Reading the interface between a nanobody and a RelE/ParE family toxin

The target is a type II toxin-antitoxin system RelE/ParE family toxin from Micrococcales: MTSRRADHDIESAVDHYLDEGAHAAALDFVDAIDDARSLISAHPTLGSARFAVETGIDGLRSLALRRFPFVVLYTDDTDAMRVHRVLHTSRDLPVEFSGA

The starting binder is a 120-residue nanobody: QLQLVESGGGLVQPGGSLRLSCAASGFKFSKSSMAWVRQPHGKGLEYIAQISKDKGLLYYSDSVKGRFTISRDNAKNTLYLQMNSLKPEDTAMYYCAKSQGGTSSSSLYKGQGTQVTVSS

Predicted complex (target, then binder):
Amino acid sequence: MTSRRADHDIESAVDHYLDEGAHAAALDFVDAIDDARSLISAHPTLGSARFAVETGIDGLRSLALRRFPFVVLYTDDTDAMRVHRVLHTSRDLPVEFSGA
Amino acid sequence: QLQLVESGGGLVQPGGSLRLSCAASGFKFSKSSMAWVRQPHGKGLEYIAQISKDKGLLYYSDSVKGRFTISRDNAKNTLYLQMNSLKPEDTAMYYCAKSQGGTSSSSLYKGQGTQVTVSS
């Protein structure tokens, strides 16, 4: 599952690639997100727990996208694997995860 | 041989509806995100809608959001665009598209297109 905030993160990234004229990258970015979702569903502990320590949020894991400078922030919840954010790696991820 | 063949275009009055189809062959359709782009006469391409391979992620440009619906049937290797509440500014050649080359800077592959004309 993806949260509403994660859906917005993905839409913003697609808009960015489209604004740059990188239409194929917009398609490939969505494919990369789909592949990451499949991977974390199959292997919930694959992502790094580093940001759980830095943010203080239990169970938070991060997985870098292949070929794109983005990180998928997720938890393995009892009802679903939940993607919370998809953030650019150049940003201060603990600050950006907290909301604004 | 990679092919994308669009159909379903035509002349329609403002407020009308059309459903476009795109028949895909020569690649693993079920493993590829697909998009609709359009090109008004004499203007650049406009990226209007995108659907992920598992249908879980959808994108729409602000110009079509709420009026157009992208969908796919992976068993039939077909991409669709349902266009409702059509406006004269929707007049364009419509193309289905996929990424070719498999890198983030890959080129966009488009079909031949189908013309949509919205005229009062």

Numbering runs sequentially along each chain, without an antibody scheme. The site is mostly helical, with a hydrophobic patch of target I10, V14, L18, L27 and V30 alongside the acidic E11, D15, D28, D31, D34 and D35. Binder Y47, Q50, L57 and Y59 cover the patch, while binder S33, K53 and S99 meet the aspartates.

Every gain, loss and tie below, like every structure, is a computed estimate and not a measurement. Each design edits the running best, initially the starting nanobody.

Q: Binder S52 grazes target V30 and D34. What does S52R do?

A: The design is less likely to bind, by the model. No reliable pose emerges, but arginine may be too long for the space around the serine.

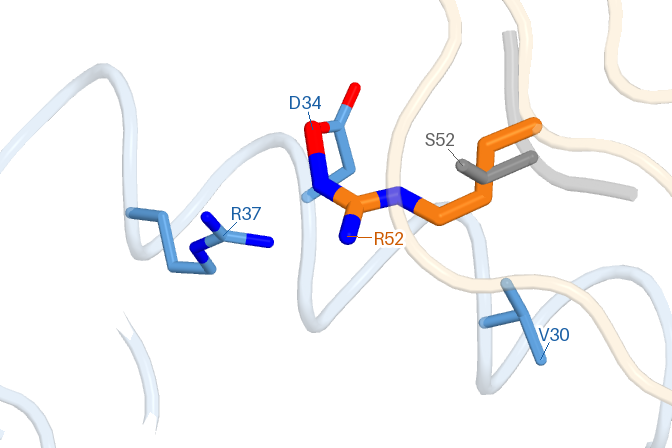
S52R near target V30, D34 and R37, with the old side chain gray, the new one orange and target residues blue. Only one of the repeated predictions is pictured each time, with dashes for its possible hydrogen bonds; a bond that most other predictions lack is treated as absent in the text.

Q: Binder L57 rests against target I10, V30 and I33. How does L57D fare?

A: The model rates binding less likely and cannot place the nanobody with confidence. Burying a charge against hydrophobic side chains is probably costly.

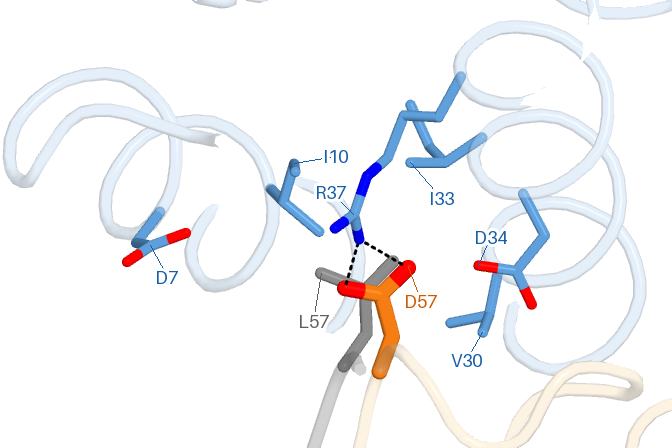
L57D among target I10, V30, I33 and D34.

Q: Binder K98 makes only glancing contact with target L27. Does K98I matter?

A: Predicted binding is about unchanged, so K98 stays. Isoleucine hardly reaches L27 either, and a new hydrogen bond from the backbone of binder G102 to target R67 brings no evident benefit.

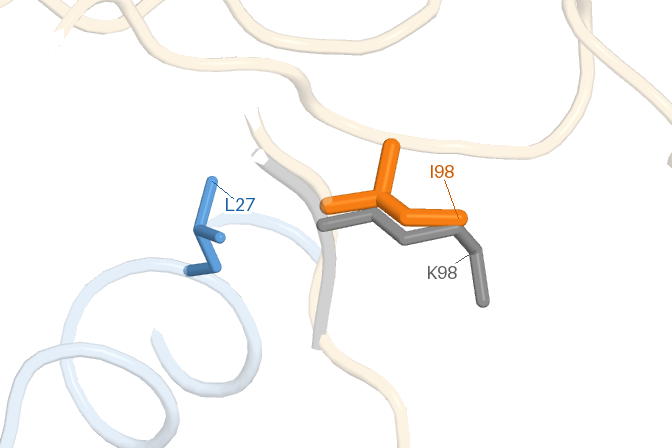
K98I beside target L27.

Q: Binder S33 hydrogen-bonds to target D31, while binder Y59 lies across target E11, V14, D15 and L18 and hydrogen-bonds to D15. What comes of S33D+Y59F?

A: This pair is far less likely to bind, by the model, and has no dependable pose. Aspartate could repel target D31, and phenylalanine lacks the hydroxyl for bonding to D15. Either or both may be responsible.

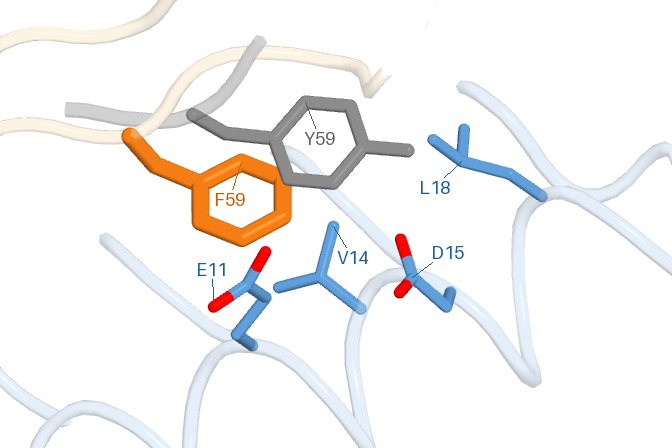
Y59F with target E11, V14, D15 and L18.

Q: Binder G56 just brushes target R37. What happens with G56D?

A: Binding becomes far more likely in the model, and this is the new running best. D56 forms a salt bridge with R37, which plausibly outweighs its closeness to the like-charged target D34. Elsewhere, binder S33 gains a hydrogen bond to the backbone of target L27, while binder Q50 loses target V30 and binder K53 loses its salt bridge to target D35.

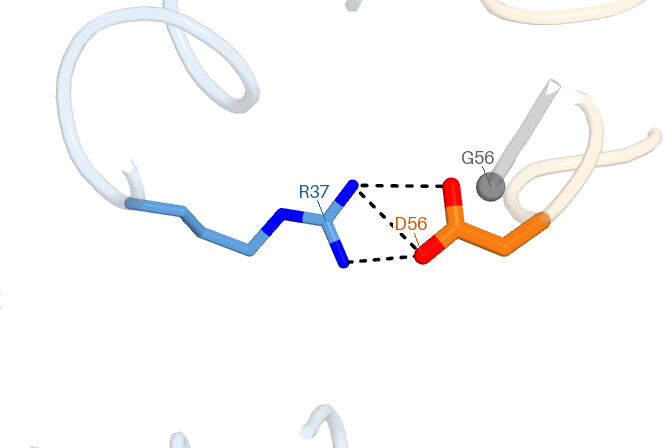
G56D beside target R37.

Q: Binder G102 and S107 lightly touch target D28 and A24, respectively. What is the effect of G102V+S107Y?

A: The modelled chance of binding falls sharply, with no trustworthy pose. Larger side chains may crowd the interface, or the loop may need glycine's flexibility; the pair cannot separate these possibilities.

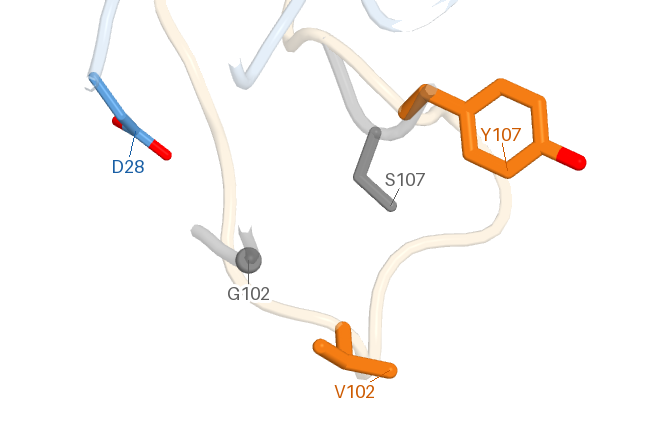
G102V+S107Y laid onto the earlier design's pose, near target D28.

Q: Binder Q50 contacts target L27 and hydrogen-bonds to the backbone of A26, and binder S52 skims target V30 and D34. How about Q50F+S52Y?

A: The model finds this far less likely to bind and settles on no clear pose. Phenylalanine cannot make glutamine's hydrogen bond, and two rings may overfill the space.

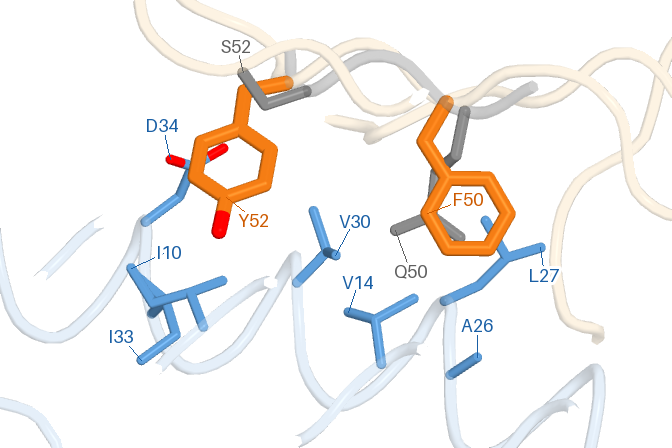
Q50F+S52Y facing target A26, L27, V30 and D34.

Q: In the running best, binder L57 sits against target I10 and V30. What does L57Y bring?

A: It is less likely to bind, by the model. Tyrosine keeps both contacts and adds target V14, while binder K53 regains target D35 and binder S106 bonds to target D28. Binder S33 trades its hydrogen bond to target L27 for packing. These contacts do not readily explain the loss, though a hydroxyl near a hydrophobic patch may carry a cost.

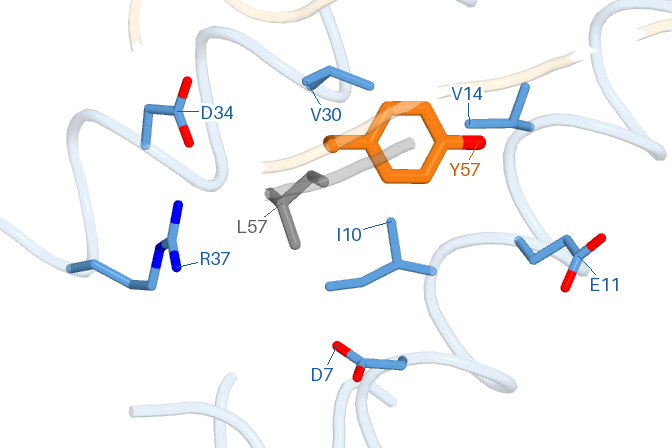
L57Y with target I10, V14 and V30.

Q: Binder Q50 meets target A26 and L27, and binder K53 leans on target D34. Where does Q50Y+K53H lead?

A: Predicted binding is far less likely, and the pose is uncertain. Both designs with a ring at position 50 do poorly, which suggests limited room, but each carries another edit. Here histidine also gives up most of lysine's positive charge.

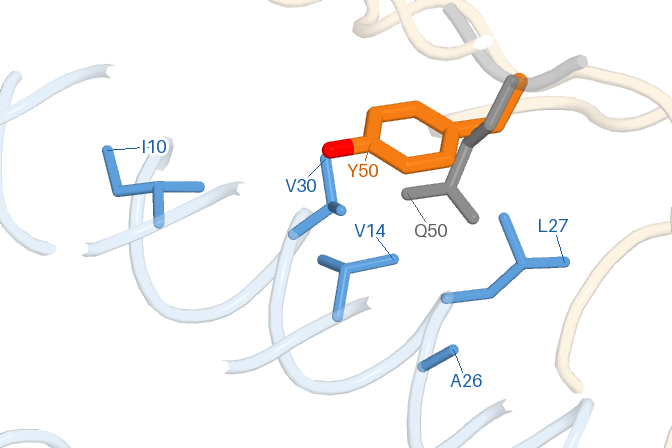
Q50Y near target A26, L27 and V30.

Q: Binder D54 has no consistent contact with the target. What changes with D54W?

A: The model scores it about level, and the edit is set aside. Tryptophan spreads over target D34, R37 and S38, and binder K53 bridges to target D35 again. Covering more of this polar surface apparently adds little.

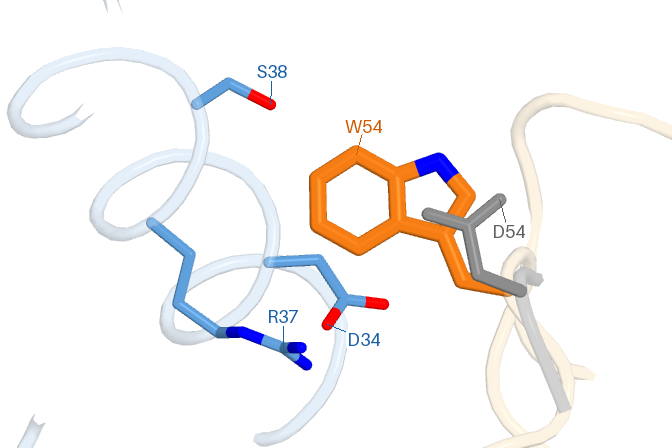
D54W beside target D34, R37 and S38.

Q: Binder L108 touches target H23. How does the isomer swap L108I turn out?

A: By the model, binding is less likely. Isoleucine contacts target H23 and A24, but binder A35 loses target L27. Branching nearer the backbone may shift how the surfaces meet.

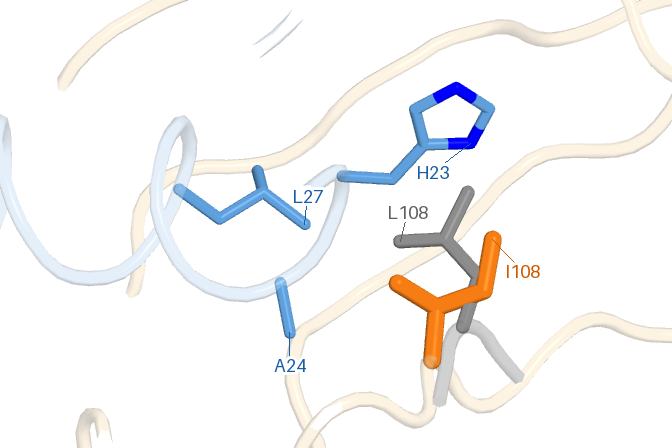
L108I with target H23, A24 and L27.

Q: Binder L57 still contacts target I10 and V30. What does L57D do with D56 next door?

A: The design is far less likely to bind in the model. D57 keeps V30 and forms a salt bridge with target R37, but loses I10 and lies near target D7 and D34. Repulsion and lost hydrophobic contact probably outweigh that bridge and the new bonds from binder K53 to target D34 and D35.

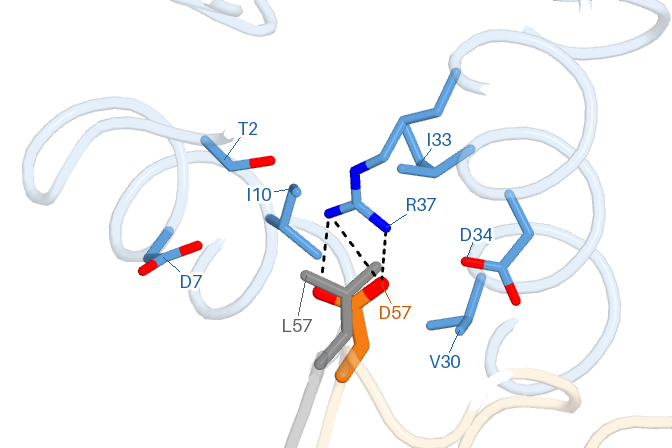
L57D among target D7, I10, V30, D34 and R37.

Q: Binder K53 lies against target D34. Does K53R, which keeps the charge, make a difference?

A: It is more likely to bind, by the model, and joins G56D in the running best. Arginine stays against D34, forms salt bridges with target D31, D34 and D35, and hydrogen-bonds to the D31 backbone. Its broad guanidinium group seems to span this acidic cluster better than lysine's single amine.

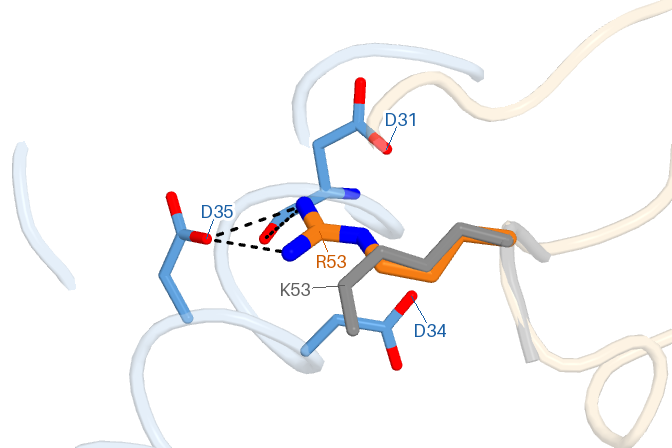
K53R facing target D31, D34 and D35.

Q: Binder S32 is only marginally in touch with target D31. What follows from S32Y?

A: The prediction hardly moves, and S32 remains. Tyrosine engages D31 no more than serine does.

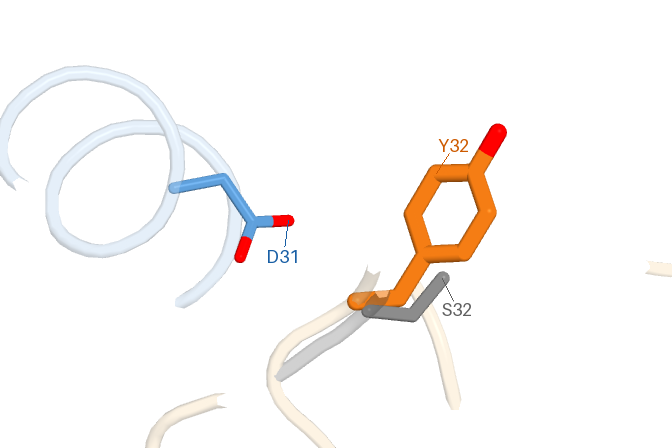
S32Y near target D31.

Q: Binder R53 bridges target D31, D34 and D35. How does R53S compare?

A: The model makes binding far less likely. Serine hydrogen-bonds to D34, but arginine's salt bridges are gone, which is the likely cause. Binder D54 now pairs with target R37, though it also sits near the like charge of D34.

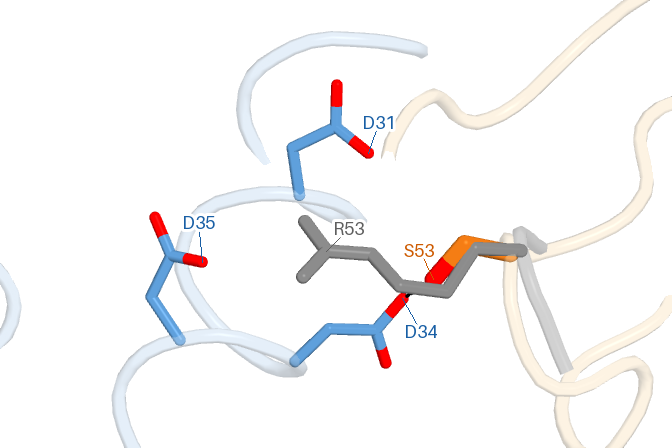
R53S with target D31, D34 and D35.

Q: Binder K31 scarcely reaches target D31. What about K31Y?

A: Binding is about as likely as before, by the model, so the edit is not kept. Tyrosine's contact is equally faint, suggesting a peripheral position.

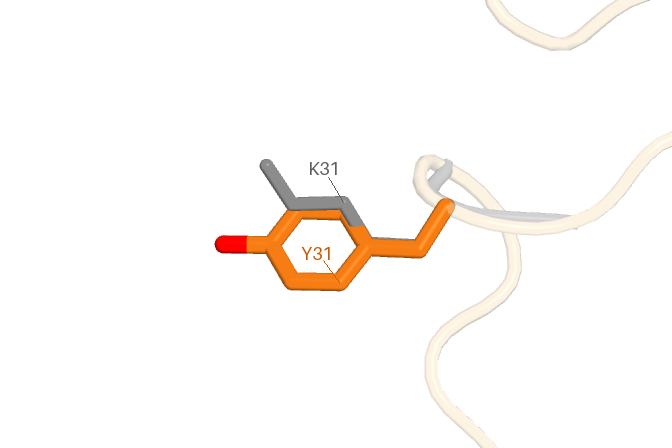
K31Y, with no target residue close enough to draw.

Q: Binder D54 lacks a steady partner, and binder L57 meets target I10 and V30. What does D54W+L57F give?

A: The pair is more likely to bind, by the model, and becomes the running best. W54 lies over target D34 and R37, and F57 covers target I10, E11, V14 and V30. Binder S33 gives up hydrogen bonding to target L27 and part of that to D31, and now rests on L27 and V30. Phenylalanine may offer tyrosine's reach without its hydroxyl. Still, L57F is not tested alone, and the D54W tie predates R53, so the credit belongs to the pair.

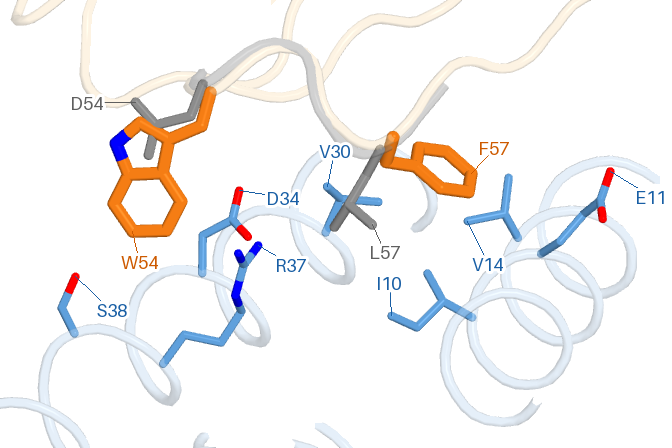
D54W+L57F with target I10, E11, V14, V30, D34 and R37.

Q: Binder S107 sits at the fringe of target A24. Does S107D alter anything?

A: The model calls it roughly a tie, and S107 stays. Aspartate also just brushes A24 and finds no charged partner.

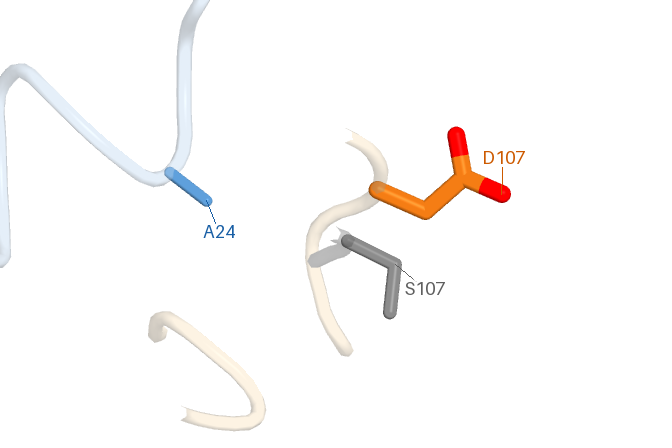
S107D beside target A24.

Q: Binder R53 again pairs with target D31, D34 and D35. What is the result of R53N?

A: This design is less likely to bind, by the model. Asparagine touches and hydrogen-bonds to D34 alone, while binder S33 recovers a bond to target D31. As with serine, a shorter, neutral side chain seems unable to replace the salt bridges.

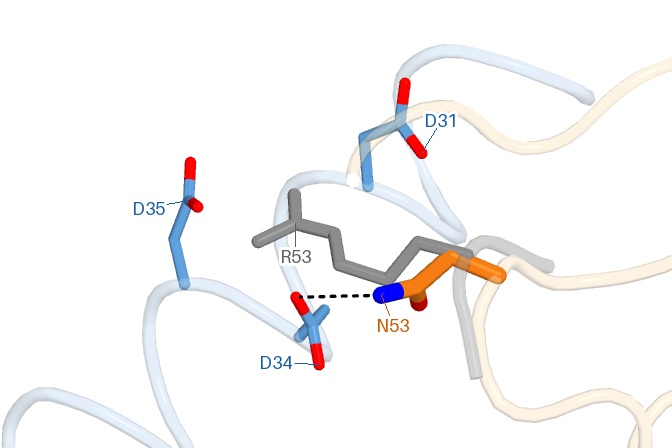
R53N facing target D31, D34 and D35.

The overall best carries K53R+D54W+G56D+L57F. By the model it is far more likely to bind than the start, and its interface is predicted with confidence.

Its sequence is: QLQLVESGGGLVQPGGSLRLSCAASGFKFSKSSMAWVRQPHGKGLEYIAQISRWKDFLYYSDSVKGRFTISRDNAKNTLYLQMNSLKPEDTAMYYCAKSQGGTSSSSLYKGQGTQVTVSS

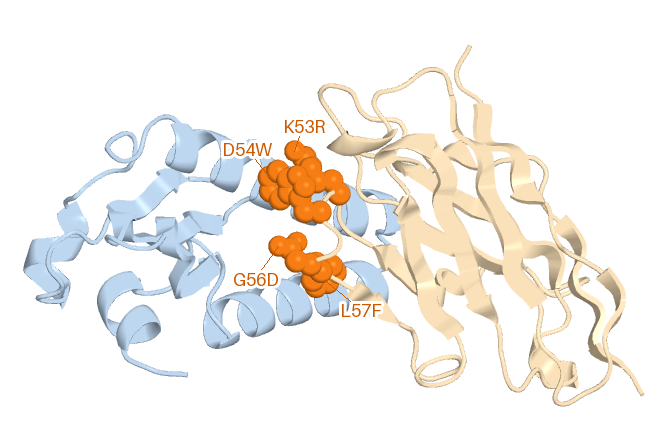
The final complex, with the target pale blue, the binder pale orange and side chains that differ from the start as orange spheres.

The predictions favor a binder that matches this target's charges locally. Arginine at binder position 53 spans target D31, D34 and D35, and aspartate at binder 56 pairs with target R37. Next door, binder 57 needs a hydrophobic side chain against target I10 and V30, with phenylalanine alongside W54 the best combination seen. The rest of the modelled interface comes from binder S33, A35, Q50 and S99 around target L27, and binder Y47, Y59 and L108 around target L18 and H23.

The predictions disfavor aspartate or tyrosine at binder 57, short neutral residues at 53, arginine at 52 and isoleucine at 108. They also warn against S33D+Y59F, G102V+S107Y and the pairs that put a ring at 50, although no single edit can be blamed there. The single edits at binder 31, 32, 98 and 107, where side chains hardly reach the target, make little predicted difference.